The target was phage major tail protein 2 from Gimesia.

Target sequence: MTIGLEAGLYLDPAGMAGEGTWTLYEDVGDVNVAHSWNQSQRKIRKHTHERTTLGQGVLEVTFTVTYRAGDAGFEMLRDAHANKSIIAVAVMSGLIAAAGSEGWQFDAVVSDFPESQALEEDMTFDVTLKPASGSAVDPVRVEISGS

Starting antibody Fv, with heavy (HC) and light (LC) chains each numbered sequentially: VH: EVKLHQSGAELVNPGASVKISCKAPGYIYILDSIEWVKQRPGHGLEWIGEIYPLDGETNYNEKFKDKATFTADTSSNTAYMQLSSLTSDDSAVYYCAKGAEFYWGQGTTVTVSS VL: DIELTQSPSSMYASLGERVTITCKASQDIRVALNWFQQKPGKSPKTLIYHAKYKADGVPSRFSGSGSGQDYSLIISSLEFEDMGIYYCLQQWKRPFTFGGGTKLELK

Folding the sequences together gives this model.
């Protein structure tokens, strides 16, 4: 990492199938990524311990944005939520193409966009992204090779 | 507000090569693509291709794959386009632009003498 | 290659007039369309990207709309400094392509 950004959220309203480049969304704080597997449990008396089978992945990305009139990143997320439209997202540990950067890239829906405004503070929105059911592309774990 | 700075105008002979630079400000990282565009009077704007400076990926318009070569130096935040085997058809203004938003450089005029 | 057809190729309009410039793609480009303004002797300047999102510093009188194959740039109230040539660009599929331009002149 030779550039000043620690982690990044990138957007593309055209979706993962497009060949255009990502747009960095700079006005977002820490981005939280939760990934897990659905589980099945099997209990058989002759086994000393319960056994687990892993199923489909569950991916959720959350972060907070501050309202800023005319901010394209904010408007992209708001529009995706309001229209129930797919937006491609990249959530990376560093810059999107930097060596050693890793993260998730997927077609998302914005499932939650609740407004919050504390007394005498800026209006903020708690954004939740989830994989879009209307996408033919599964979420991709990306690891940018480097040295 | 992103400002890309391109190298100065070039007057060159047919058959020669020229290398155009495109420098981003120090705090503006070349994180996404640098796009290269040709503009001639009567021919509008043509996309030459792009480079992703951090990993060196290049994509060329087929029309220009034997004419243009892209390189980048991330330590100086500078991308380069070399044009080879110049002819009068290569006389144009050449632009670089950054990212999906296409933040444009000021342009570099190349004139190939006849 | 994806063709972009701009209409009109040129036009005259009066100060304060609402101006609409169109860009039609030869196929669905999934809102991957930019609008640029170029004044004489200057480089292009980005107005709109992803069909409707204004670039930083672009006046509120500019807006973009459209989806699929049909896109529009709208100037709600024309000002003197809006003279120039307007271009669209698609970034859906390589090679990326520009429209032929629309020259906007004051009456």

All structures and binding outcomes described here were computed, and none was measured.

## Trial 1

HC Phe102 to Tyr was paired with LC Trp92 to Phe. The phenylalanine had no stable target contact, whereas the tryptophan lay against target Ala14, Ala17 and Gly18 and shared a backbone hydrogen bond with Glu19. Relative to the starting design, predicted binding deteriorated sharply. No reliable complex emerged, leaving the cause unclear.

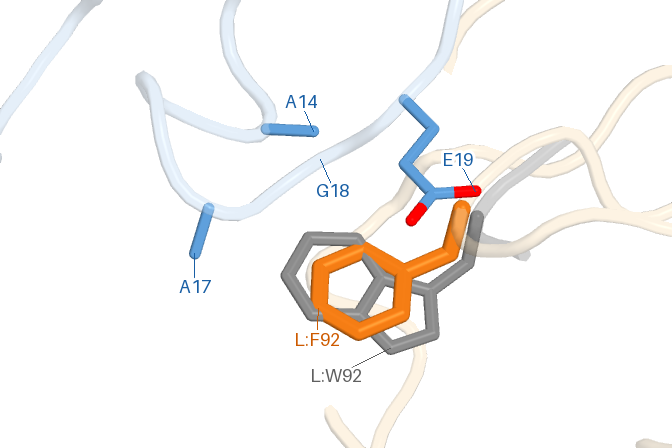
LC Trp92 to Phe near target Ala14, Ala17, Gly18 and Glu19, with the old side chain gray, the new one orange and target residues blue. The close-ups each come from a single predicted structure, whose polar contacts are dashed; some don't hold up in repeat predictions, and the text doesn't count them.

## Trial 2

The substitutions were LC Arg30 to Gln (CDR-L1) and LC Tyr49 to Phe (framework), at positions contacting target Ala14 and Met76, respectively. Predicted affinity was greatly reduced. The variant could not be placed confidently, and the lost charge and lost hydroxyl were both possible causes.

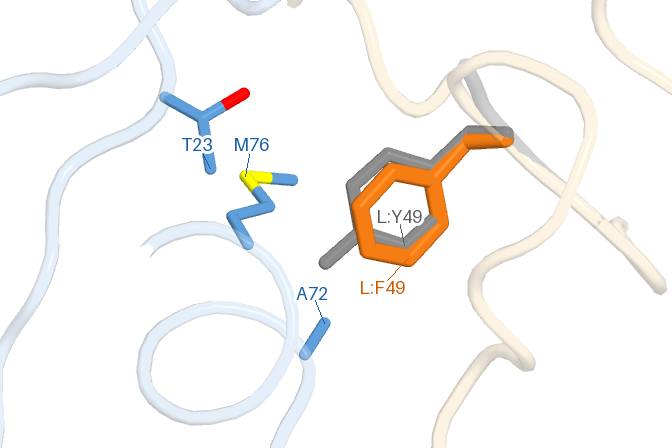
LC Tyr49 to Phe, overlaid near target Thr23, Ala72 and Met76.

## Trial 3

LC Ala32 to Leu altered a residue grazing target Ala14, and LC Trp92 to Gln removed the ring beside the same loop. Binding was predicted to be far weaker. No dependable pose was found; crowding by leucine or loss of the aromatic surface may have contributed. The starting design remained the current lead.

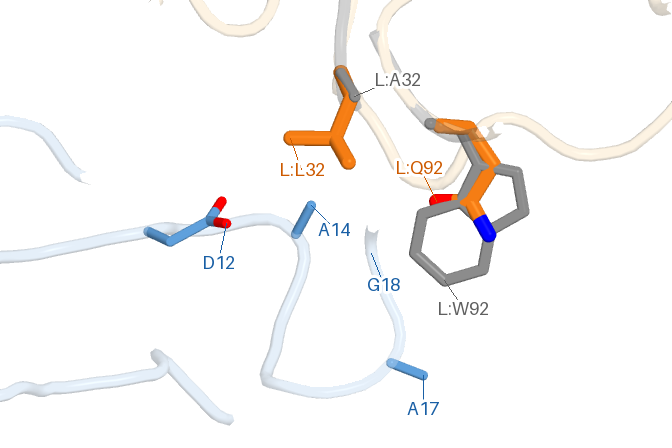
LC Trp92 to Gln and LC Ala32 to Leu, overlaid near target Asp12, Ala14, Ala17 and Gly18.

## Trial 4

CDR-H1 received HC Tyr29 to Thr and HC Leu31 to Phe. The tyrosine had brushed target Ile3, and the leucine had rested on target Leu95. Swapped into the current lead, the pair boosted predicted binding, and both were carried forward.

The pose shifted. HC Thr29 hydrogen-bonded to target Tyr10 and touched Leu95, while HC Phe31 settled against target Tyr10, Trp22, Ala90 and Met92. Burying a ring in this hydrophobic patch plausibly helped, although neither substitution was tested alone.

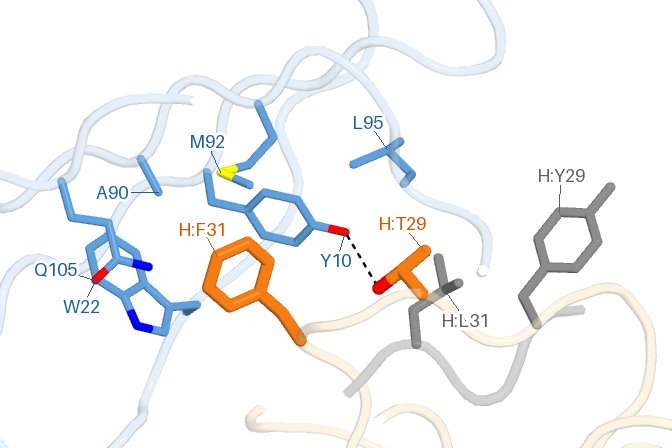
HC Leu31 to Phe and HC Tyr29 to Thr, overlaid near target Tyr10, Trp22, Ala90, Met92 and Leu95.

## Trial 5

In CDR-H2, HC Tyr52 to Arg accompanied HC Leu54 to Phe. The tyrosine had skimmed target Glu19 and Gly20, and the leucine had contacted target Ile96 and Ala97. The variant was a better predicted binder and became the current lead.

HC Arg52 made no lasting contact, and HC Phe54 met target Ala97 and Ile144. HC Ile30 gained contacts with target Met92, Ile96 and Ala97, although HC Thr29 lost its hydrogen bond. Closer nonpolar packing across the two loops may explain the gain.

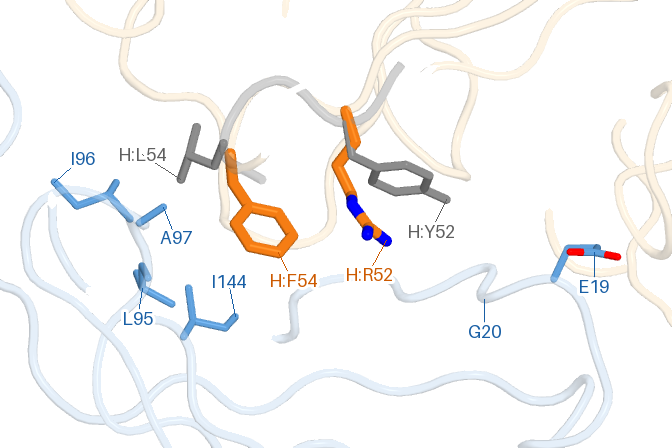
HC Leu54 to Phe and HC Tyr52 to Arg near target Glu19, Gly20, Ile96, Ala97 and Ile144.

## Trial 6

HC Gly26 to His changed a position without stable contacts, and HC Phe54 to Ser removed the ring from target Ala97 and Ile144. The antibody was expected to remain about as able to bind, and the current lead was kept. HC His26 stayed unengaged, HC Ser54 retained target Ala97, and HC Phe31 reached target Ile144. The ring at HC 54 therefore appeared dispensable.

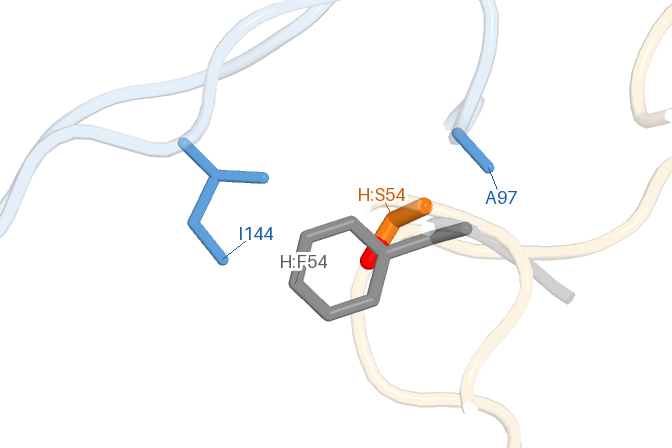
HC Phe54 to Ser near target Ala97 and Ile144.

## Trial 7

HC Tyr27 to Glu and HC Ile28 to Leu both faced target Leu95 and Ile96, which the tyrosine had packed against and the isoleucine only grazed. Predicted binding persisted essentially unchanged, and neither substitution was retained. Both new residues touched this loop lightly. Added contacts from HC Ile30 and HC Phe31 may have offset the lost tyrosine packing.

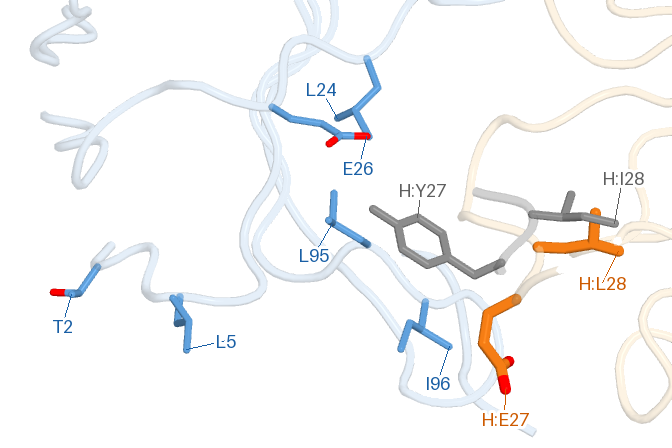
HC Tyr27 to Glu and HC Ile28 to Leu near target Leu24, Glu26, Leu95 and Ile96.

## Trial 8

HC Thr29 to Tyr reverted a residue lying against target Tyr10, and LC Trp92 to Phe again reduced the ring beside target Ala14, Ala17 and Gly18. Predicted affinity was about the same, so the current lead stood.

HC Tyr29 met target Leu24, Leu95 and Ile96 and hydrogen-bonded to Glu26. LC Phe92 lost only target Ala14, keeping the backbone bond to Glu19. The smaller ring thus seemed tolerable here, suggesting that trial 1 reflected the HC 102 substitution or the weaker starting interface.

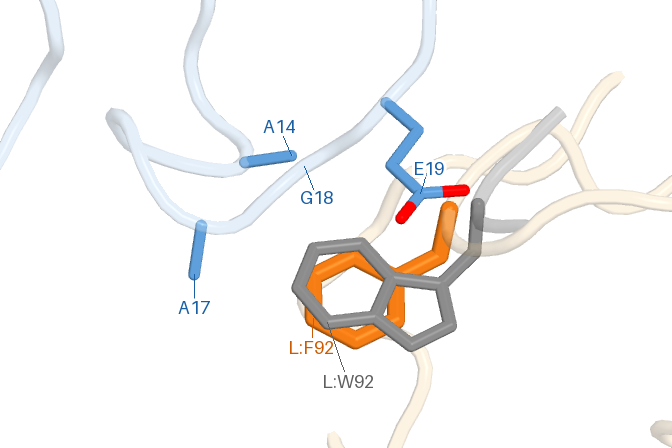
LC Trp92 to Phe near target Ala14, Ala17, Gly18 and Glu19.

## Trial 9

HC Gly26 to Pro, at a noncontacting position, was combined with LC Tyr49 to Thr, where the ring had spanned target Thr23, Ala72 and Met76. The prediction was for weaker binding. Neither new residue held a stable contact, the pose moved, and HC Tyr27 and HC Thr29 lost packing. Threonine was probably too short to reach the target helix, though proline may also have constrained CDR-H1.

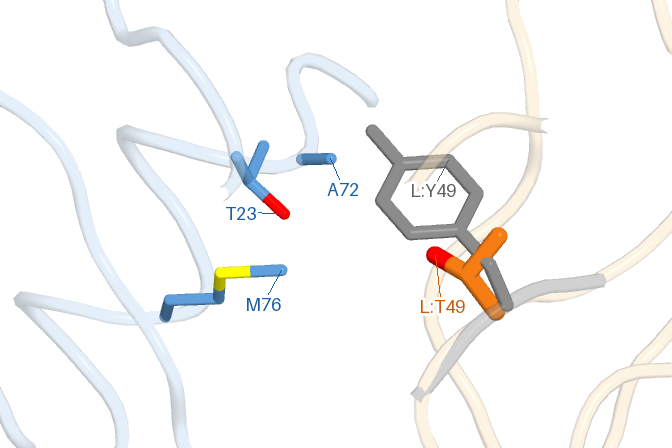
LC Tyr49 to Thr near target Thr23, Ala72 and Met76.

## Trial 10

HC Ile30 to Leu was tested with LC Tyr49 to Val. The isoleucine had contacted target Met92, Ile96, Ala97 and Ile144, with a backbone hydrogen bond to Leu95; the tyrosine had covered target Thr23, Ala72 and Met76. Introduced into the current lead, the pair impaired modelled binding.

HC Leu30 kept target Met92 and Ile144 and gained Val142, but lost its hold on target residues 95–97. LC Val49 only grazed target Thr23 and Met76. Either loss could account for the decline.

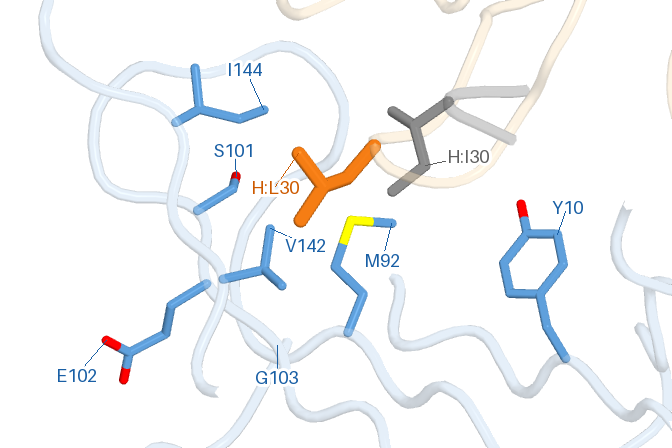
HC Ile30 to Leu near target Tyr10, Met92, Val142 and Ile144.

## Trial 11

HC Tyr27 to Ser removed a ring from target Leu95 and Ile96, while LC Arg30 to Phe replaced the residue on target Ala14. The variant was a far worse predicted binder than the current lead, with no trustworthy pose. Since HC Tyr27 had been replaceable in trial 7, the arginine substitution was the likelier cause.

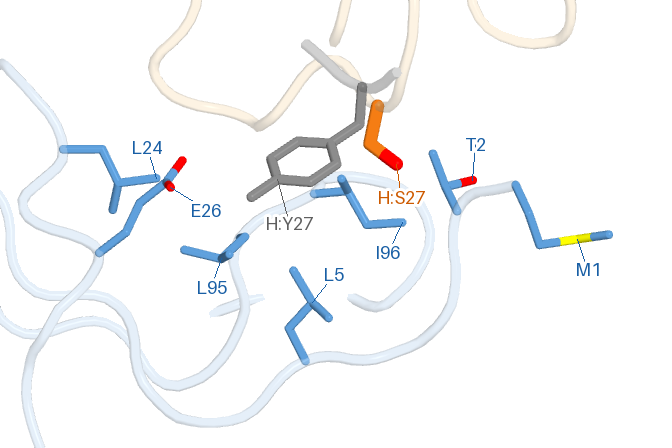
HC Tyr27 to Ser, overlaid near target Leu24, Glu26, Leu95 and Ile96.

## Trial 12

HC Ala100 to Val enlarged a CDR-H3 residue touching target Thr21, and LC Arg30 to Val shortened the one touching target Ala14. The antibody was expected to be much less able to bind. Its placement was uncertain; a branched side chain may have crowded target Thr21, but loss of the arginine was again a confounder.

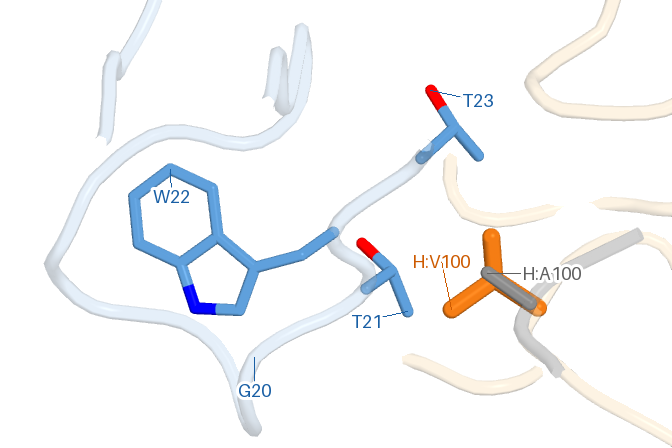
HC Ala100 to Val, overlaid near target Gly20, Thr21, Trp22 and Thr23.

## Trial 13

HC Phe31 to Thr was paired with LC Tyr53 to Trp in CDR-L2. The phenylalanine had nestled among target Tyr10, Trp22, Ala90, Met92 and Gln105. The tyrosine had lain along target Ala72, Glu75 and Met76, hydrogen-bonding to Asp79. Predicted binding deteriorated steeply.

HC Thr31 left the patch and merely brushed target residues 95–98, while LC Trp53 preserved the helix packing without the hydrogen bond. The vacated hydrophobic site was plausibly the larger cost.

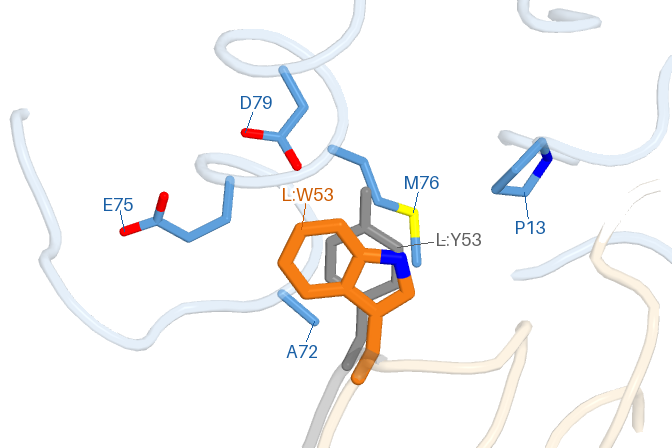
LC Tyr53 to Trp near target Ala72, Glu75, Met76 and Asp79.

## Trial 14

LC Tyr53 to Asp changed the same helix contact, and LC Phe96 to Pro removed a CDR-L3 ring from target Glu19. Computed affinity was greatly reduced, and no credible complex formed. Aspartate may have been repelled by target Glu75 and Asp79, and proline may have distorted its loop.

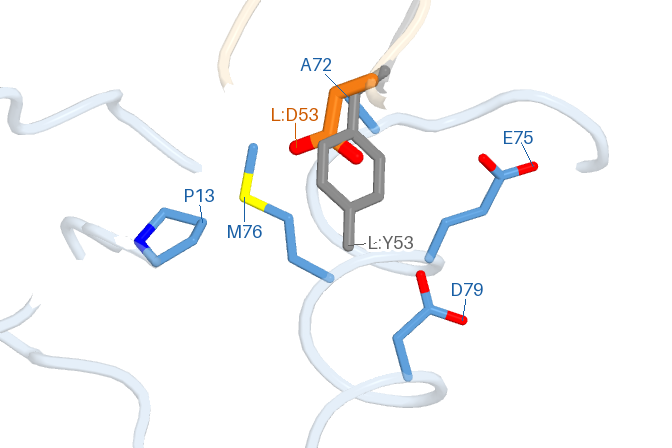
LC Tyr53 to Asp, overlaid near target Ala72, Glu75, Met76 and Asp79.

## Trial 15

HC Phe31 to Leu restored the starting residue at the position facing target Tyr10 and Trp22, and LC Arg30 to Ile altered the contact with target Ala14. Binding was predicted to fall markedly, and the pose was unresolved. Leucine may have underfilled the patch, although every variant lacking LC Arg30 had likewise lost its pose.

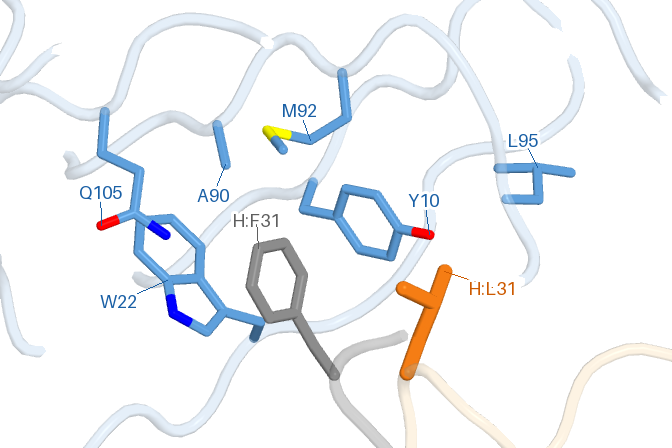
HC Phe31 to Leu, overlaid near target Tyr10, Trp22, Ala90, Met92 and Gln105.

## Design implications

The best design came from trial 5 and carried HC Thr29, Phe31, Arg52 and Phe54 with an unchanged LC. It had a confidently modelled interface and far better predicted binding than the starting design.

Final sequence: VH: EVKLHQSGAELVNPGASVKISCKAPGYITIFDSIEWVKQRPGHGLEWIGEIRPFDGETNYNEKFKDKATFTADTSSNTAYMQLSSLTSDDSAVYYCAKGAEFYWGQGTTVTVSS VL: DIELTQSPSSMYASLGERVTITCKASQDIRVALNWFQQKPGKSPKTLIYHAKYKADGVPSRFSGSGSGQDYSLIISSLEFEDMGIYYCLQQWKRPFTFGGGTKLELK

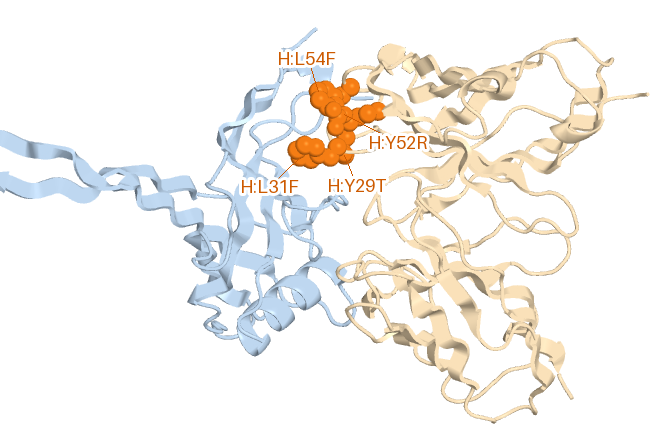
The final complex, with the target pale blue, the binder pale orange and side chains differing from the start as orange spheres.

Because substitutions came in pairs, individual preferences remained inferences. The predictions favored an aromatic ring at HC 31 against target Tyr10, Trp22, Ala90 and Met92, with isoleucine at HC 30 bridging target Met92, Ile96, Ala97 and Ile144. On the target helix, they favored tyrosines at LC 49 and 53, the latter hydrogen-bonding to target Asp79, which also formed a salt bridge with LC Lys52. Around target Glu19, the preferred design kept rings at LC 92 and 96 and salt bridges from LC Lys93 and Arg94. Arginine was consistently favored at LC 30, although its modest contact with target Ala14 did not explain why.

HC 27, 28, 29 and 54 appeared more permissive. The predictions argued against smaller side chains at HC 31 or LC 49, an acidic residue at LC 53, replacement of LC Arg30 and, more tentatively, added bulk at HC 100 or LC 32.